Design review of an antibody Fv against a Novosphingobium PilZ domain protein

The site on this PilZ domain-containing protein from Novosphingobium posed a mixed chemical problem. A helix and its neighbouring loops presented hydrophobic side chains among charged groups and exposed backbone, so a binder had to cover greasy surface while finding partners for the polar atoms it buried.

Target sequence: MSVEIPRRAQRRAVVLPAQCRTTNGLRDSGEISDISTQGCCIRTETLMLRVGSRVIIRPDGMEALGGTVRWIAGDCAGLEFDRAIYGPIVDHLVRLHEQGAQIPVSRD

Starting Fv: VH: EVQLVQSGAEVKKPGESLKISCKGSGYSSTNSFISWVRQMPGKGLEWMGFIYLSDSLANYAPSFQGQVTISADKSISTAYLQWSSLKASDTAMYYCARLRSITIDSPFDSWGQGTLVTVSS VL: DIQMTQSPSSLSASVGDRVTITCRASQSIDNFLAWYQQKPGKAPKLLIYAASSLQSGVPSRFSGSGSGTDFTLTISSLQPEDFATYYCQQGIGESSTFGQGTKVEIK

Here is the predicted structure of the unmutated complex.
Amino acid sequence: MSVEIPRRAQRRAVVLPAQCRTTNGLRDSGEISDISTQGCCIRTETLMLRVGSRVIIRPDGMEALGGTVRWIAGDCAGLEFDRAIYGPIVDHLVRLHEQGAQIPVSRD
Amino acid sequence: EVQLVQSGAEVKKPGESLKISCKGSGYSSTNSFISWVRQMPGKGLEWMGFIYLSDSLANYAPSFQGQVTISADKSISTAYLQWSSLKASDTAMYYCARLRSITIDSPFDSWGQGTLVTVSS
Amino acid sequence: DIQMTQSPSSLSASVGDRVTITCRASQSIDNFLAWYQQKPGKAPKLLIYAASSLQSGVPSRFSGSGSGTDFTLTISSLQPEDFATYYCQQGIGESSTFGQGTKVEIK
């Protein structure tokens, strides 16, 4: 049995506005609907994303993250980041969502 | 080159409040996360939490939640660490450190010089 | 969360020796590990990130290896300026954690 690769941090439900663009320069507004250290799910307003699409997303107020679409489910594109983000940063993004919604809720 | 300059050493009594600072030199981008790290005398490094200067939201390590307050003034690129009521066990060196990028290939590459806090009765 | 255990807690070595310090994570952290050096009275200094990548300006006698749970920092030929305390750090967990440190003393 090979050494088990670490489980990605649990995906956290969020609703975060983001700007997104493709490598050919098409731009759109979008929304991140969950996030982990290694990826997120994004919905775009007008861009049609497909598996293999290269996407750069920038959550409002944060630095841009590059990634590749690995799956599509309904209107959601699952993005794998080029480089993982720190676990405490995922917690920060959840907190940013909670502050923007002004709902002090801990979710199970 | 980014430099982090911390406020000077403090000698306090138990029960007193204290706020120490960490200022970015060269006007560090507000897209920086500033961490606070405690080192008790003769002990190792303990990550306390961080703050994102752009939004002033702080996140805490579980053992420090409710024990300290991390805050910021982004207009002067400064993060703060604050106690409402110091204990003798708060005696330690406190460092700030910058996380320039949110990705794991950019760990703490800039550190402040440290602020020694001594709490004695 | 994820605990980091360093071994040994201290060691004595002579200039020119090969020094090996290990760090073990309580669960797999892939290669998301950094190594720091701290000299007395000074702030920590980043040496290695992503388990094996050498930070700019760090002498090539320092190297890192490992993935998953077991990691190693190696100093190929110890120099007088290398006696210090060394810490590993992970950042993929819910909070960032450091190992307890390894003090390297010169005989």
């Amino acid at each position: 049995m090979s050494v088990e690769i670490p489980r990605r941090a649990q995906r956290r439900a969020v609703v975060l506005p983001a700007q997104c663009r493709t490598t050919n320069g098409l731009r759109d507004s979008g929304e991140i609907s969950d996030i982990s250290t290694q990826g997120c799910c994004i919905r775009t307003e007008t861009l049609m994303l497909r598996v293999g699409s290269r996407v750069i997303i920038r959550p409002d107020g944060m630095e841009a993250l590059g990634g590749t679409v690995r799956w599509i489910a309904g209107d959601c594109a699952g993005l794998e980041f080029d480089r993982a983000i720190y676990g405490p940063i995922v917690d920060h993004l959840v907190r940013l969502h909670e502050q923007g919604a002004q709902i002090p809720v801990s979710r199970d | 080159e980014v430099q982090l300059v911390q406020s000077g050493a403090e000698v306090k009594k138990p029960g007193e409040s204290l706020k120490i600072s960490c200022k970015g030199s060269g006007y560090s981008s507000t897209n920086s996360f500033i961490s606070w790290v405690r080192q008790m005398p003769g002990k190792g490094l303990e990550w306390m939490g961080f703050i994102y200067l752009s939004d002033s939201l702080a996140n805490y390590a579980p053992s420090f939640q409710g024990q300290v307050t991390i805050s910021a003034d982004k207009s002067i690129s400064t993060a703060y660490l604050q106690w409402s009521s110091l204990k003798a066990s708060d005696t330690a060196m406190y460092y700030c450190a910058r996380l320039r990028s949110i990705t794991i290939d950019s760990p703490f590459d800039s550190w402040g010089q440290g602020t020694l806090v001594t709490v004695s009765s | 969360d994820i605990q980091m255990t360093q071994s040994p807690s201290s060691l004595s070595a002579s200039v020119g020796d090969r020094v090996t310090i290990t760090c073990r994570a309580s669960q797999s952290i892939d290669n998301f590990l950094a190594w720091y050096q701290q000299k007395p009275g000074k702030a920590p200094k980043l040496l290695i990130y992503a388990a094996s990548s050498l930070q700019s300006g760090v002498p090539s006698r320092f190297s890192g290896s490992g993935s998953g749970t077991d990691f190693t920092l190696t100093i190929s030929s110890l120099q007088p300026e290398d006696f210090a305390t060394y810490y590993c750090q992970q950042g993929i967990g819910e909070s960032s954690t450091f190992g307890q440190g390894t003090k390297v003393e010169i005989k």

All structures and outcomes here were predicted by computation and judged at the interface; none was measured. Binder residues carry H: or L: for the heavy or light chain, numbered sequentially along each, and target residues have no prefix. Each candidate was built on and compared with the reference, the best design up to that point.

The first candidate combined H:N59→L and H:I102→V. In CDR-H2, H:N59 had hydrogen-bonded to H92. In CDR-H3, H:I102 had nestled among M62, E63, L65, I85 and I89, with its backbone bonded to E63 and Y86. Predicted binding was far down against the reference. No reliable pose emerged, so a lost hydrogen bond and an underfilled pocket were both plausible causes.

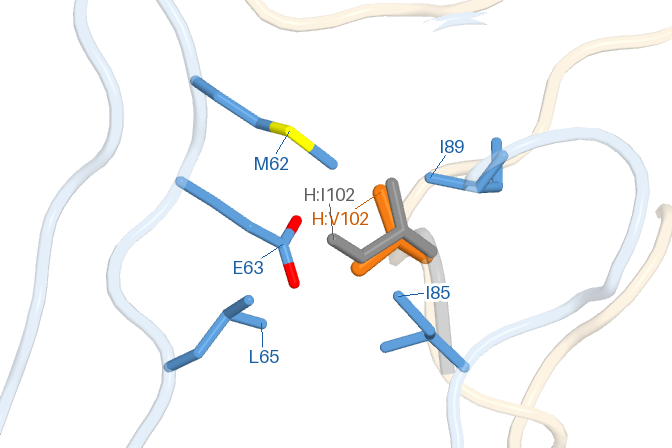
H:I102→V beside target M62, E63, L65, I85 and I89, with the old side chain gray, the new one orange and target residues blue. In every panel, a dashed line is a polar contact in that particular model; the discussion ignores those that don't recur across predictions.

H:S106→T altered a CDR-H3 serine that grazed Y86. The prediction placed it level with the reference, and it was not kept. The threonine made no lasting contact, and a new hydrogen bond from L:D30 to Q38 brought no evident benefit.

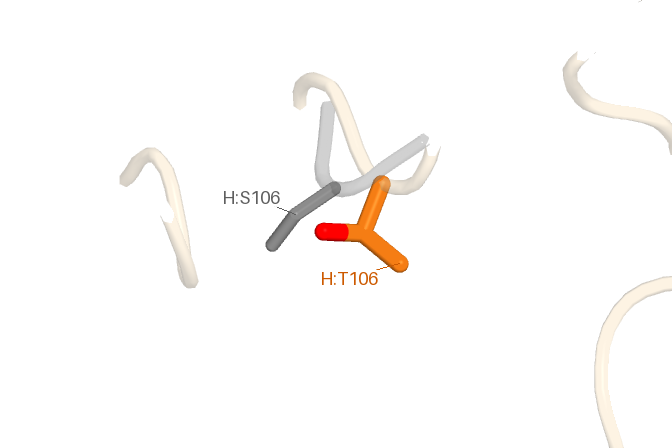
H:S106→T, with no target residue near enough to draw.

H:I104→E and H:D105→S came together in CDR-H3. The isoleucine had lain against A84, I85 and Y86, and the aspartate had formed a salt bridge with R83. With these mutations, modelled binding weakened. The glutamate preserved a backbone hydrogen bond to A84 but none of the packing, and the serine let go of R83. Either loss could have outweighed the contacts gained elsewhere.

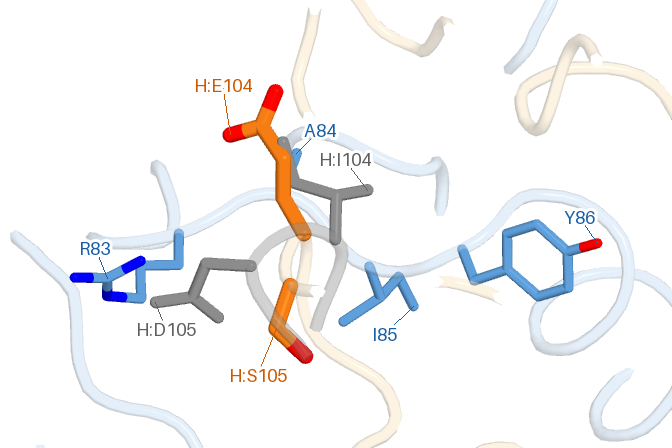
H:I104→E and H:D105→S beside target R83, A84, I85 and Y86.

H:L57→K and L:F32→S replaced a CDR-H2 leucine resting on H92, L96 and Q99 and a CDR-L1 ring touching A84. Computed binding was essentially unaffected, and the reference stayed. The lysine still reached L96, the serine had no stable partner, and H:Y52 came off H92. These lost contacts apparently contributed little.

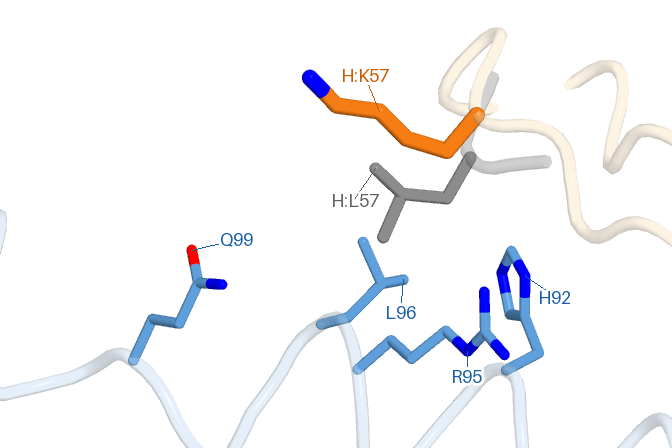
H:L57→K beside target H92, R95, L96 and Q99.

H:D55→G and H:A58→E changed CDR-H2, where the aspartate had hydrogen-bonded to H92 and the alanine had brushed R95. Predicted binding was down against the reference. The glutamate's backbone bonded to H92, but the glycine made no steady contact, H:N59 lost its hydrogen bond, and H:F33 and H:Y52 left the histidine. New light-chain contacts seemingly could not repay this disruption around H92.

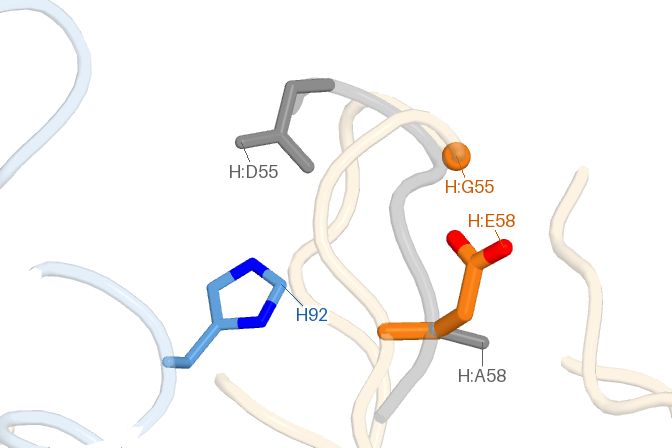
H:D55→G and H:A58→E near target H92, with the old binder laid onto the new pose.

L:G93→Y put a ring on a CDR-L3 position that had skimmed G87 and P88. It was computed to be about level with the reference and was set aside. The tyrosine leaned on R8, outside the main site, where a contact was perhaps too exposed to add much.

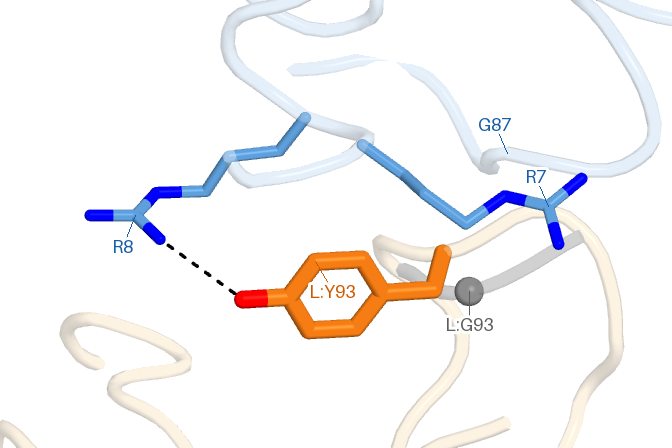
L:G93→Y beside target R7, R8 and G87.

H:A58→Y and H:N59→Y replaced the alanine near R95 and the asparagine bonded to H92. With this pair, predicted binding weakened sharply. The complex could not be modelled with confidence. Adjacent bulky rings may have crowded the helix, or the asparagine's bond may have been missed.

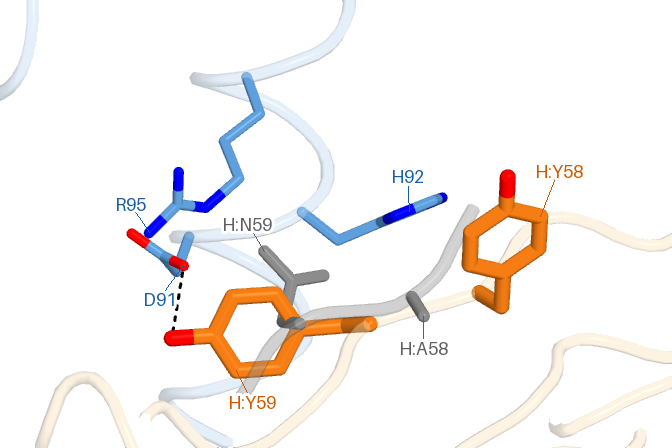
H:A58→Y and H:N59→Y beside target D91, H92 and R95.

H:I102→K changed only the isoleucine seated among M62, E63, L65, I85 and I89. Under this mutation, modelled binding was worse. The lysine formed a salt bridge with E63 and still touched M62 and I89, but it gave up L65 and I85, while H:F33 and H:Y52 lost M62. A charge pair was apparently a poor exchange for branched hydrocarbon in this pocket.

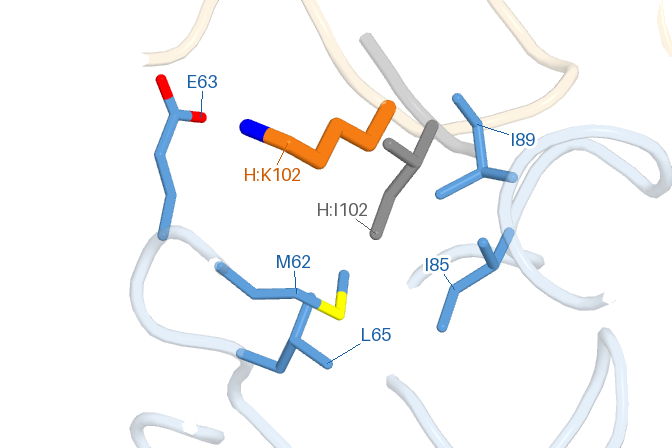
H:I102→K beside target M62, E63, L65, I85 and I89.

H:F50→K and H:I102→W changed that same isoleucine along with a CDR-H2 phenylalanine covering P88, I89 and H92. Expected binding fell far below the reference. There was no trustworthy pose to inspect. Charge against the helix's hydrophobic face, an oversized indole in the pocket, or both could have been responsible.

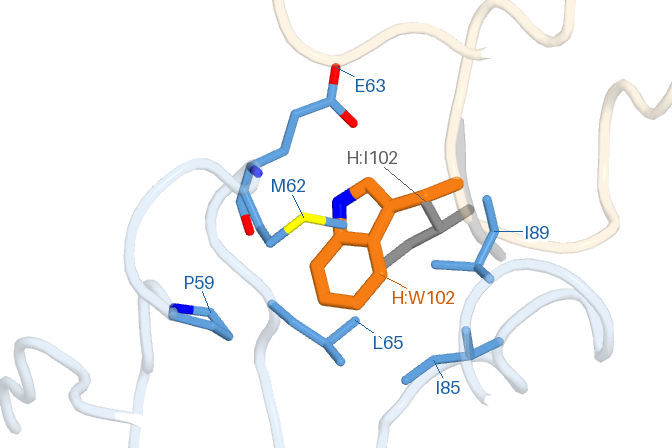
H:I102→W beside target P59, M62, E63, L65, I85 and I89.

H:A58→D and L:S28→Y involved lightly engaged residues, the alanine by R95 and a CDR-L1 serine by E4, I5 and P6. The prediction placed the pair below the reference. The aspartate's backbone bonded to R95 and the tyrosine merely brushed P6, while H:N59 lost its hold on H92. That loss was a likely cause, though neither mutation was tested alone.

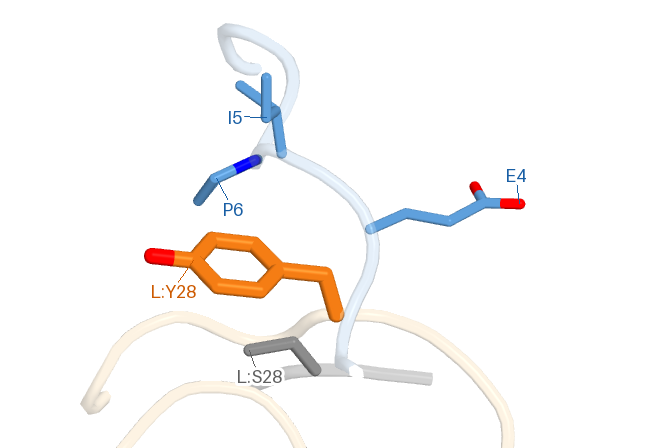
L:S28→Y beside target E4, I5 and P6.

L:S28→D put an acid at the same fringe position near E4, I5 and P6. With it, computed binding held steady, and the reference was retained. The aspartate made a salt bridge with R7, probably worth little where water could compete for both charges.

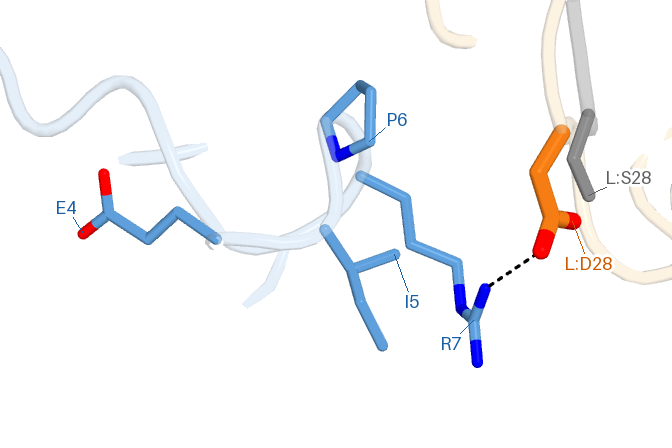
L:S28→D beside target E4, I5, P6 and R7.

L:S28→E and L:I29→L changed that serine and a neighbour with no regular target contact. Predicted binding was about the same, and neither mutation was carried forward. Neither new residue settled against the target, suggesting that this stretch of CDR-L1 bore little load.

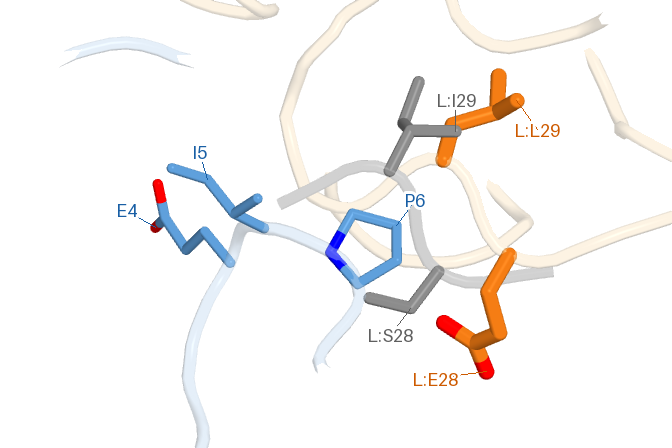
L:S28→E and L:I29→L near target E4, I5 and P6.

H:D55→N and L:S96→T replaced the aspartate bonded to H92 and a CDR-L3 serine just reaching P88. Predicted binding was far up, and this candidate became the reference. The asparagine kept the bond to H92, and the threonine still only grazed P88. Elsewhere, H:N59 gained a hydrogen bond to D91 and L:F32 spread onto T37 and Y86, while framework H:W47 left P88. A neutral amide may have been cheaper to bury, or less repelled by a helix bearing D91, and the threonine may have adjusted the light chain's seating. The credit could not be divided.

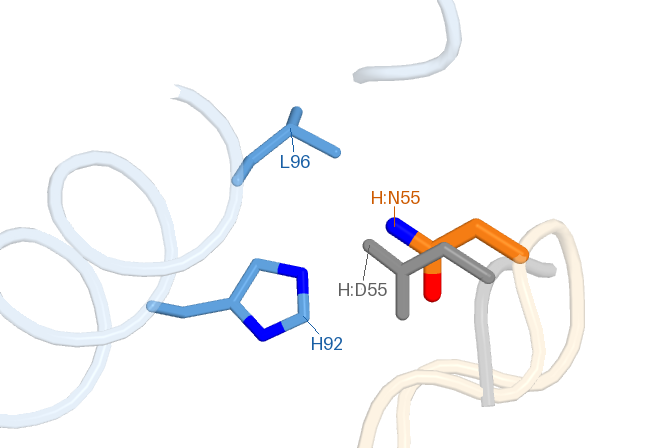
H:D55→N beside target H92 and L96.

H:I104→T altered an isoleucine that now rested on A84, with backbone hydrogen bonds to A84 and Y86. Modelling placed it below the new reference. The threonine touched both residues and added a hydrogen bond to the A84 backbone, but H:N59 lost D91 and L:F32 lost T37 and Y86. The local contacts did not explain the decline; the larger hydrophobic side chain may have supported the wider arrangement.

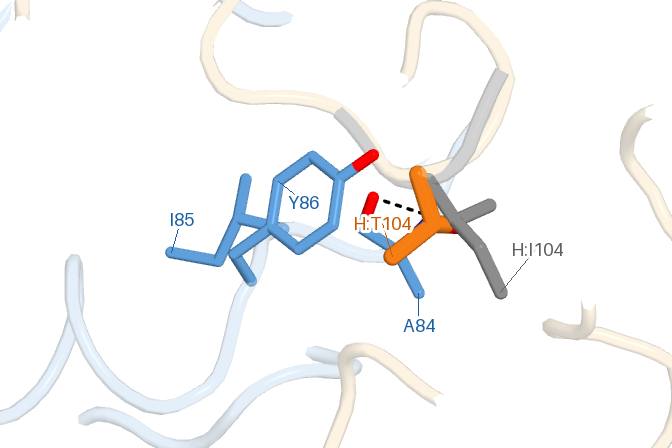
H:I104→T beside target A84, I85 and Y86.

L:G91→L added a side chain to a CDR-L3 glycine whose backbone hydrogen-bonded to that of G87. With it, predicted binding improved, and the candidate became the reference. The leucine preserved that bond and packed against Y86, although H:I104 lost its packing on A84. It probably filled spare room beside the tyrosine ring.

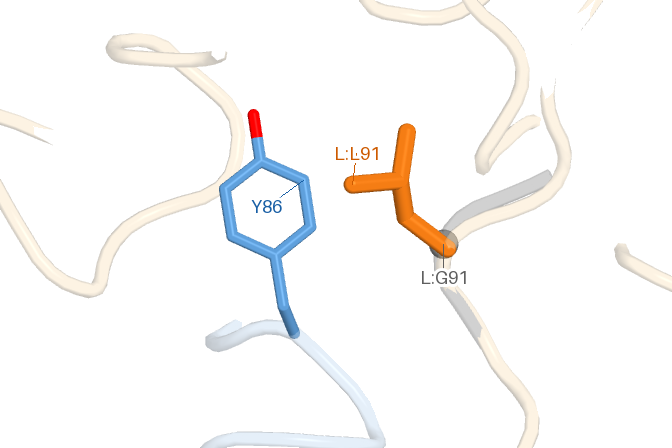
L:G91→L beside target Y86.

The best design overall carried H:D55→N, L:S96→T and L:G91→L. It was predicted to bind far better than the starting Fv, with a confidently modelled interface.

Final Fv: VH: EVQLVQSGAEVKKPGESLKISCKGSGYSSTNSFISWVRQMPGKGLEWMGFIYLSNSLANYAPSFQGQVTISADKSISTAYLQWSSLKASDTAMYYCARLRSITIDSPFDSWGQGTLVTVSS VL: DIQMTQSPSSLSASVGDRVTITCRASQSIDNFLAWYQQKPGKAPKLLIYAASSLQSGVPSRFSGSGSGTDFTLTISSLQPEDFATYYCQQLIGESTTFGQGTKVEIK

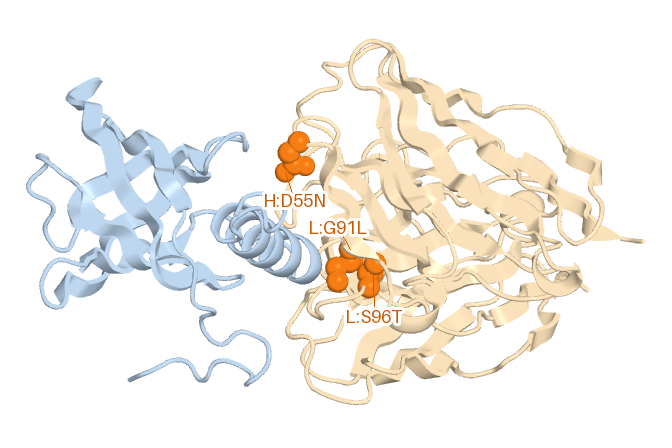
The whole final complex, with the target pale blue, the binder pale orange and side chains that differ from the start as orange spheres.

Taken together, the predictions favored hydrophobic cover around I85, Y86 and I89, anchored by backbone hydrogen bonds to A84, Y86 and G87. That meant isoleucine at H:102 and H:104 and leucine at L:91, supported by H:F33, H:F50 and H:L99. Around H92 they favored neutral hydrogen-bonding amides at H:55 and H:59, with the caveat that H:N55 was only seen together with L:T96. At the polar edge, the best model retained a hydroxyl at H:101 for E63 and an acid at H:105 for R83.

The predictions disfavored lysine at H:102 and polar replacements at H:104. Every candidate that changed H:102, replaced H:N59 or broke its bond to H92, or enlarged H:A58 fared worse, although most carried a second mutation. New contacts from L:28 or L:93 to the target's N-terminal arginines offered no predicted gain.